Side-chain swaps in a nanobody against an Albimonas response regulator receiver domain

The starting design was a nanobody (VHH) that laid all three CDR loops against a largely helical, hydrophobic surface of a response regulator receiver domain-containing protein from Albimonas. The structures and effects described here are a model's predictions, plausible but unverified by experiment.

Target sequence: MTPIPLIALVDDDAPFLRAMESLMRALGWRAEGFSSAEGFLGSTARTEAACIVSDVQMPGMGGMELMRRLAAEGGGAPVILVTARTEARLDEEARAGGALCLLRKPVEPQALIDCVSRALDAA

Starting nanobody: QVQLVESGGGLVQAGGSLRLSCAASRRDYIILEMAWFRQAPGKEREFVAKIFWYSGSTTYGDSVKGRFTISRDKGKNTVYLQMDSLKPEDTAVYYCAALAVSSDDSSFEPIEYWGQGTQVTVSS

In silico complex, binder last:
């Protein structure tokens, strides 16, 4: 018996955060949304999540720094980054930091679902 | 739009079995889950079974647990309901339902779709 995986969602855009939560739950997964990286890091989801989806640009700690902190802890869950930014260097930066995917807003549902599915298969 | 076509209904004696099928015709939509509901004359529509499309996880109504099995074939966009140990109380119109999002809708707003139903009659 395998517990239902938890998807942690980190984004300061409240409507988008709620949309992502609803999508994950409709796919049959648990979902917990955080409006900041700091809120996520202070929660039990930090160690419980099977997959983390984070916006790159947020007030305070951004998604790249969040990813680096999780990697420093060793063996953290796969990270999927989401961004409205278009700079090509972000692809390389995300890859170098170990992100599973970098998705550009507006996010297509299939692309997000595919990345989360890959994250859950790798875990 | 998602169109749902049920088949496999009919008349069967108590203790018998039937297998319902529901094929989803989809263009530009992503199916998130599919389900079966039923409605007997004079009664409220009742949840029967649900399957999450990607994870394959299933949920059953109490009255059918252990007797009915929901499954899917992702390649055919089809969900099935295997109904075993049928009872007269299972007599109803069985409806297929799907929850889907448009593939280009970044708001991820799910839309609920329903089939037209197929009659299952279980005689004593």

Residues are numbered sequentially along each chain, without an antibody scheme. In CDR1, I30 lay against target P109, Q110 and I113, with L32 nearby. In CDR2, F52 and Y54 met the target around its L27, while CDR3 placed V101, S106 and F108 along target P106 to P109. Each mutant was compared with its parent, the best design up to that point.

The first mutant combined F52V, Y54F and F108Y. F52 had covered target A26, L27 and G28; Y54 had touched L27 and I113 and hydrogen-bonded to Q110; and F108 had sat among F16, A19, M20, L23, V107, P109 and L112. Together the swaps were predicted to worsen binding greatly. V52 only grazed its old partners, F54 kept just L27, and binder L32 lost target L23. Y108 retained its neighbors and added a hydrogen bond to the target's V107 backbone. The lost contacts may have outweighed that bond, but no single swap could be blamed.

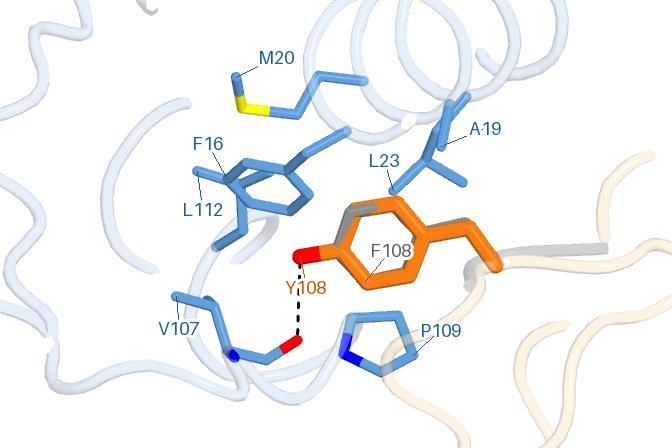
F108Y among target F16, A19, M20, L23, V107, P109 and L112, with the old side chain in gray, the new in orange and target residues in blue. Only one of the repeated predictions is pictured each time, with dashes for its possible hydrogen bonds; the text counts only contacts that most of the models share.

S106E replaced a CDR3 serine resting on target P106. This mutant was probably looser than the parent. Glutamate kept the same contact, but its charge may have been costly without a partner, particularly near the target's acidic E108.

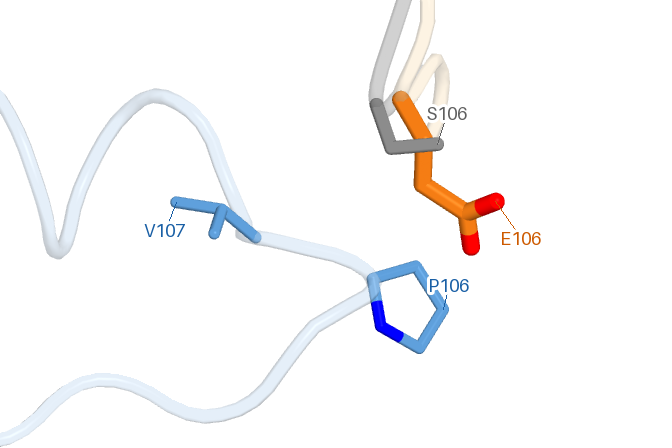
S106E beside target P106 and V107.

The binder was next changed by L32M, at a leucine touching target L23, A26 and L27. What followed for predicted binding was impairment. Methionine lost L23, although binder Y54 gained target W29. Leucine's branched tip seemingly fitted this helix face better than a flexible, unbranched chain.

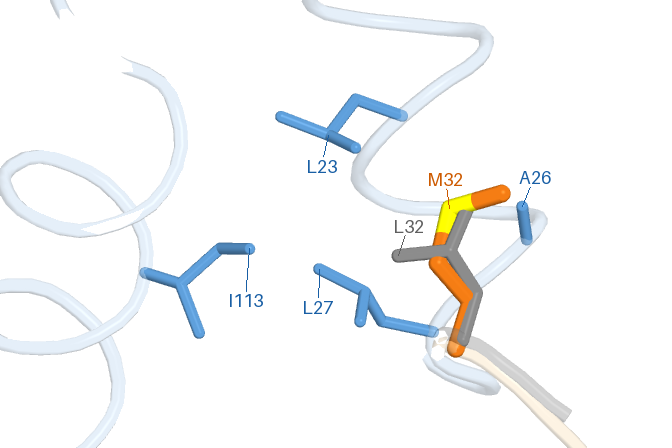
L32M with target L23, A26, L27 and I113.

L32I altered the same leucine, alongside S55T in CDR2, where serine had skimmed target L27 and W29, and S107K in CDR3, where it had skimmed A19. The binder bearing all three was predicted to stick far less well than the parent. It could not be placed reliably on the target, so no contacts were available to explain the loss.

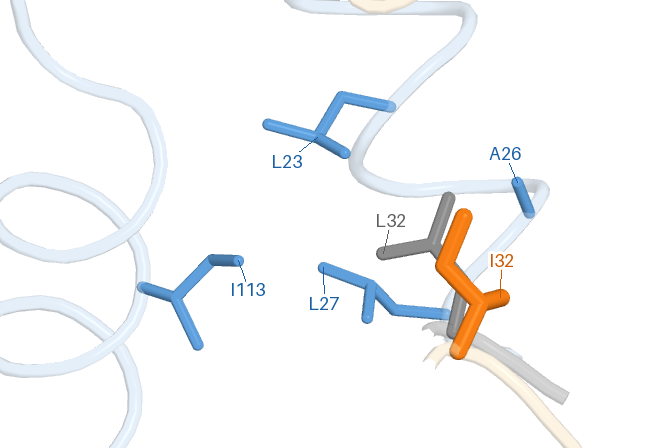
L32I with target L23, A26, L27 and I113.

F52I exchanged the ring over target A26, L27 and G28 for a branched aliphatic group. The target was expected to find this mutant a looser partner. Isoleucine held only L27, and binder L32 lost target A26. A flat ring probably suited this spot, where alanine and glycine leave the helix end exposed.

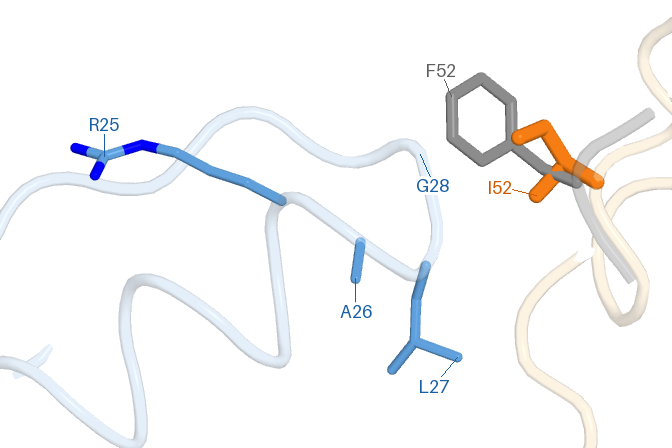
F52I with target R25, A26, L27 and G28.

F52E put an acid in place of that same ring. The prediction counted it a heavy loss for binding. No reliable arrangement of the complex emerged; plausibly, a carboxylate could not replace a broad nonpolar contact.

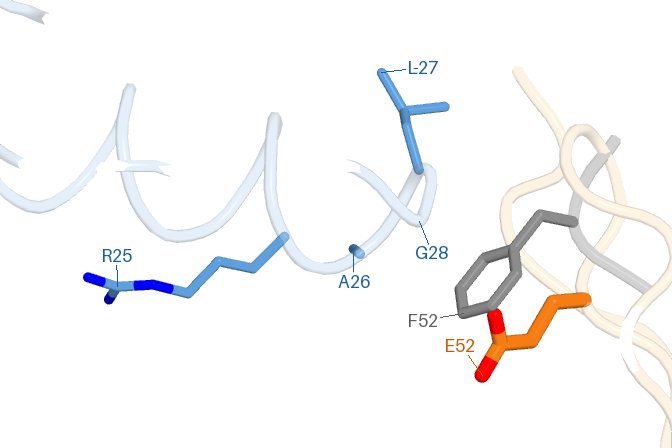
F52E with target R25, A26, L27 and G28.

Next came E33Q, at a CDR1 glutamate that only brushed target A26. It was predicted to improve binding. Glutamine packed against A26 and hydrogen-bonded to its backbone, probably because an amide can donate to a carbonyl oxygen whereas a charged carboxylate cannot. This mutant became the parent.

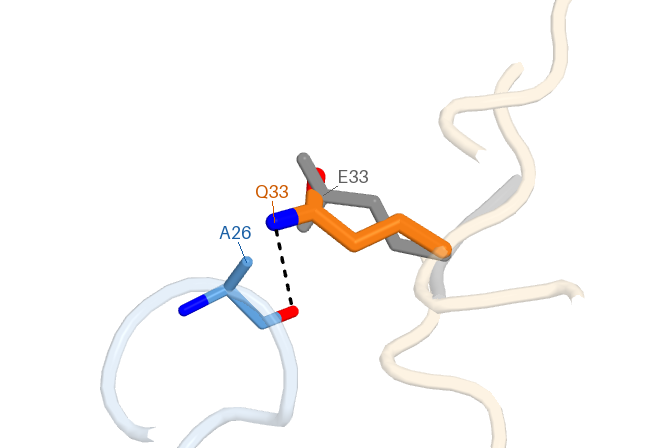
E33Q beside target A26.

S55T, L99Y and F108L were made together. S55 had lightly touched target L27, G28 and W29, L99 in CDR3 had grazed A26, and F108 had filled the hydrophobic pocket around F16. The combination was probably looser than the parent. T55 stayed marginal and Y99 settled onto target A26, but L108 reached only F16 and P109. An underfilled pocket was the likeliest cause, though F108L was never tested alone.

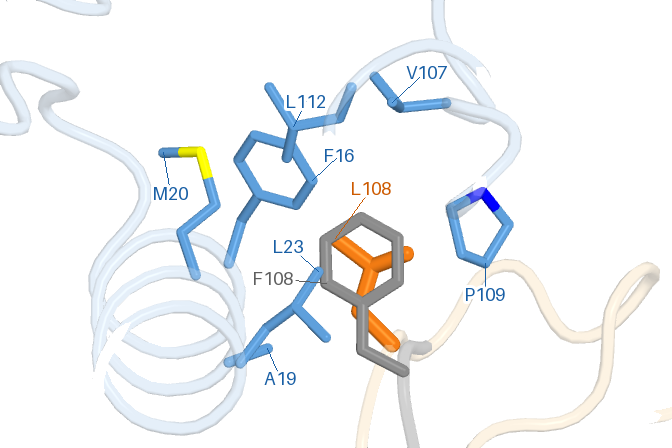
F108L among target F16, A19, M20, L23, V107, P109 and L112.

L32P changed the leucine on target L23, A26 and L27. The computed consequence was severe impairment. Proline lost L23, while binder I30 picked up target I113, a contact also seen in the starting design. Besides its shorter reach, proline's constrained backbone may have strained CDR1.

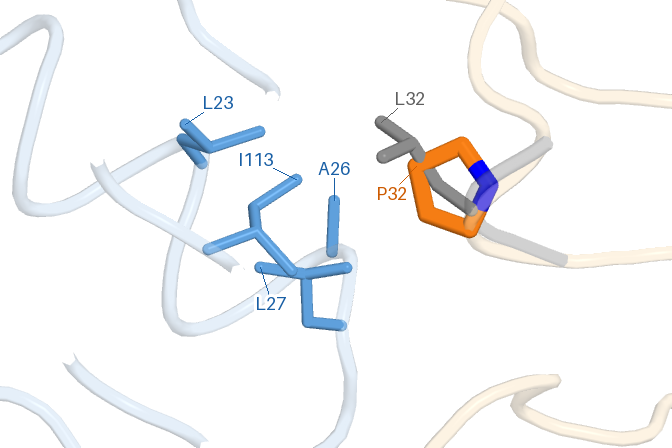
L32P with target L23, A26, L27 and I113.

D105L replaced a CDR3 aspartate that scarcely reached target P109. This binder was predicted to stick less well than the parent. Leucine was just as peripheral, so the contacts did not explain the result.

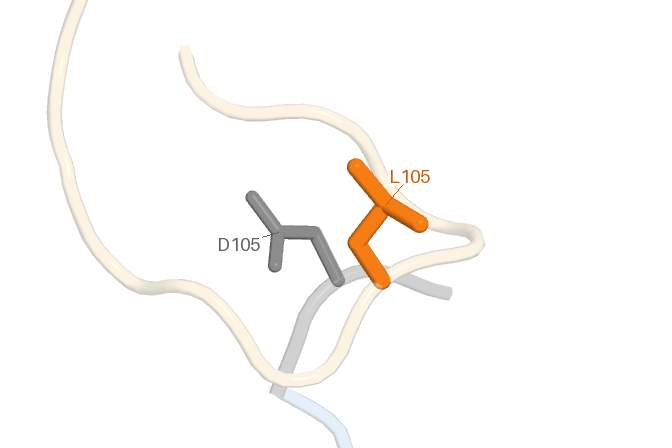
D105L, with no target residue close enough to be drawn.

Another mutant joined L32S, S106Y and S107A, at residues that had rested on target L23, A26 and L27, rested on P106, and brushed A19, respectively. The target was expected to find it a much looser partner. The binder shifted: S32 touched target L27 and hydrogen-bonded to the A26 backbone, while Y106 and A107 merely skimmed A19 and S22. Binder I30 and Y54 gained target I113 and W29, but Q33 lost its hydrogen bond and F52 lost A26 and L27. These swaps could not be separated, although losing target L23 echoed L32M and L32P.

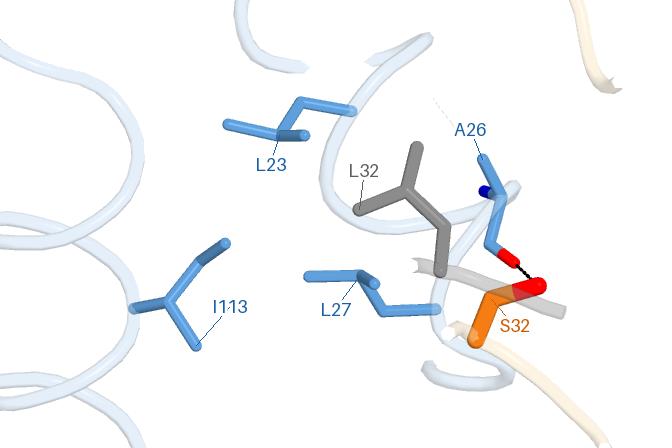
L32S with target L23, A26, L27 and I113.

S55Y, L99Y and S103R changed three residues with only glancing contacts: S55 with target L27, G28 and W29, L99 with A26, and S103 in CDR3 with E108 and P109. The prediction rated the set about neutral for binding. Y55 packed on target P5 and W29, Y99 packed on A26, and R103 hydrogen-bonded to Q110. The added contacts brought no evident net benefit, and the parent was retained.

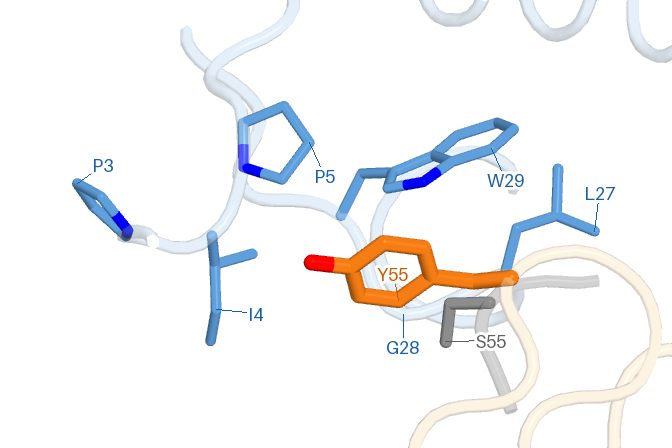
S55Y with target P3, I4, P5, L27, G28 and W29.

S57R lengthened a CDR2 residue that had no consistent contact with the target. It was predicted to improve binding. Arginine lay against target I4 and hydrogen-bonded to the G28 backbone, its long chain apparently spanning a gap that serine could not. The swap joined E33Q in the new parent.

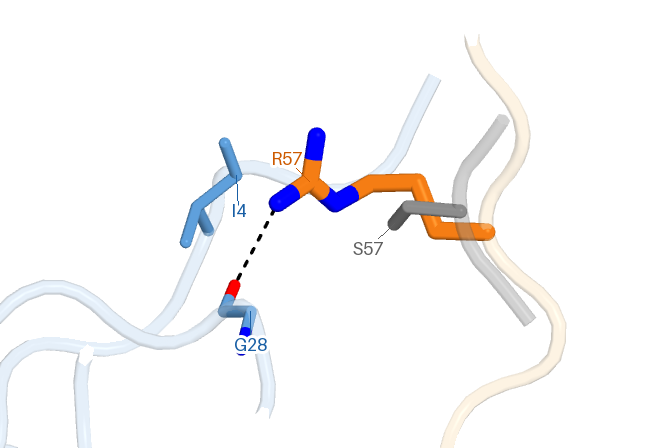
S57R with target I4 and G28.

F52W, V101A and S106T altered residues lying on target A26 to G28, P109 and P106, respectively. This mutant was probably far looser than the parent. W52 lost target A26, A101 made no lasting contact, and T106 kept P106, while binder I30 gained target I113. An ill-fitting larger ring, the lost cover on P109, or both could have been responsible.

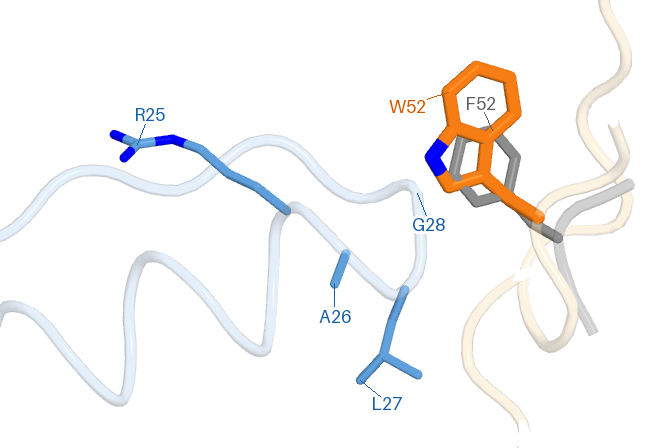
F52W with target R25, A26, L27 and G28.

The binder was then changed by S55I, S106T and P110L. S55 had grazed target L27, S106 had rested on P106, and the binder's P110, in CDR3, had made no steady contact. What followed for predicted binding was enhancement. I55 packed on target G28 and W29, T106 on P106, V107 and E108, and L110 on S22. Binder I30 also gained target I113, and R57 packed on G28. Added nonpolar surface at the rim probably helped, though no swap could be credited individually. All three were kept.

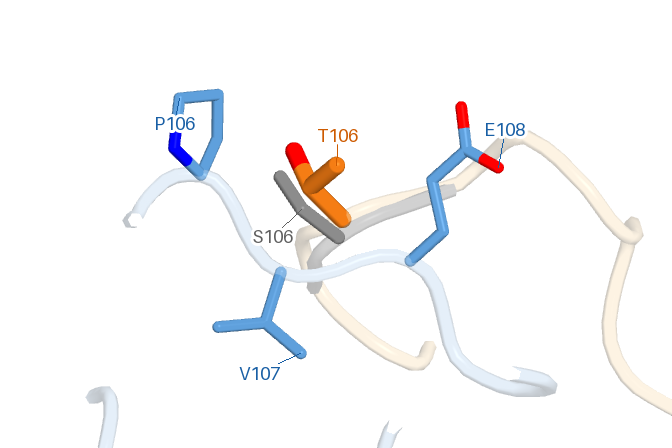
S106T with target P106, V107 and E108.

That mutant was the best design overall. Carrying E33Q, S55I, S57R, S106T and P110L, it had a confidently modelled interface and was predicted to bind far better than the starting nanobody.

Final nanobody: QVQLVESGGGLVQAGGSLRLSCAASRRDYIILQMAWFRQAPGKEREFVAKIFWYIGRTTYGDSVKGRFTISRDKGKNTVYLQMDSLKPEDTAVYYCAALAVSSDDTSFELIEYWGQGTQVTVSS

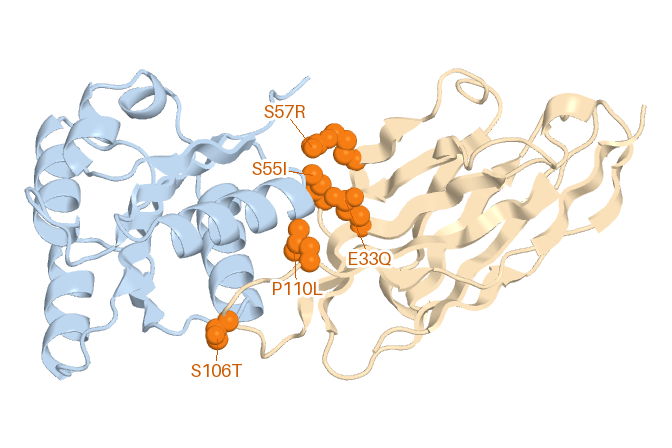
The final complex, with the target in pale blue, the binder in pale orange and side chains that differ from the start as orange spheres.

For this target, the predictions favored keeping a hydrophobic core: leucine at binder position 32 to reach target L23, phenylalanine at 52 across A26 to G28, and phenylalanine at 108 in the pocket around F16. Binder I30 and V101 on target P109, and Y54 on L27, completed that core, though the evidence for 54, 101 and 108 came only from combined swaps, and I30 was never varied. The clearest gains came from hydrogen-bond donors that reached the target's backbone, glutamine at 33 for A26 and arginine at 57 for G28. Isoleucine at 55, threonine at 106 and leucine at 110 were favored as a group. The predictions argued against reshaping the side chains at 32 and 52, placing acids at 33, 52 or 106, and putting leucine at 105, where it found nothing to pack against.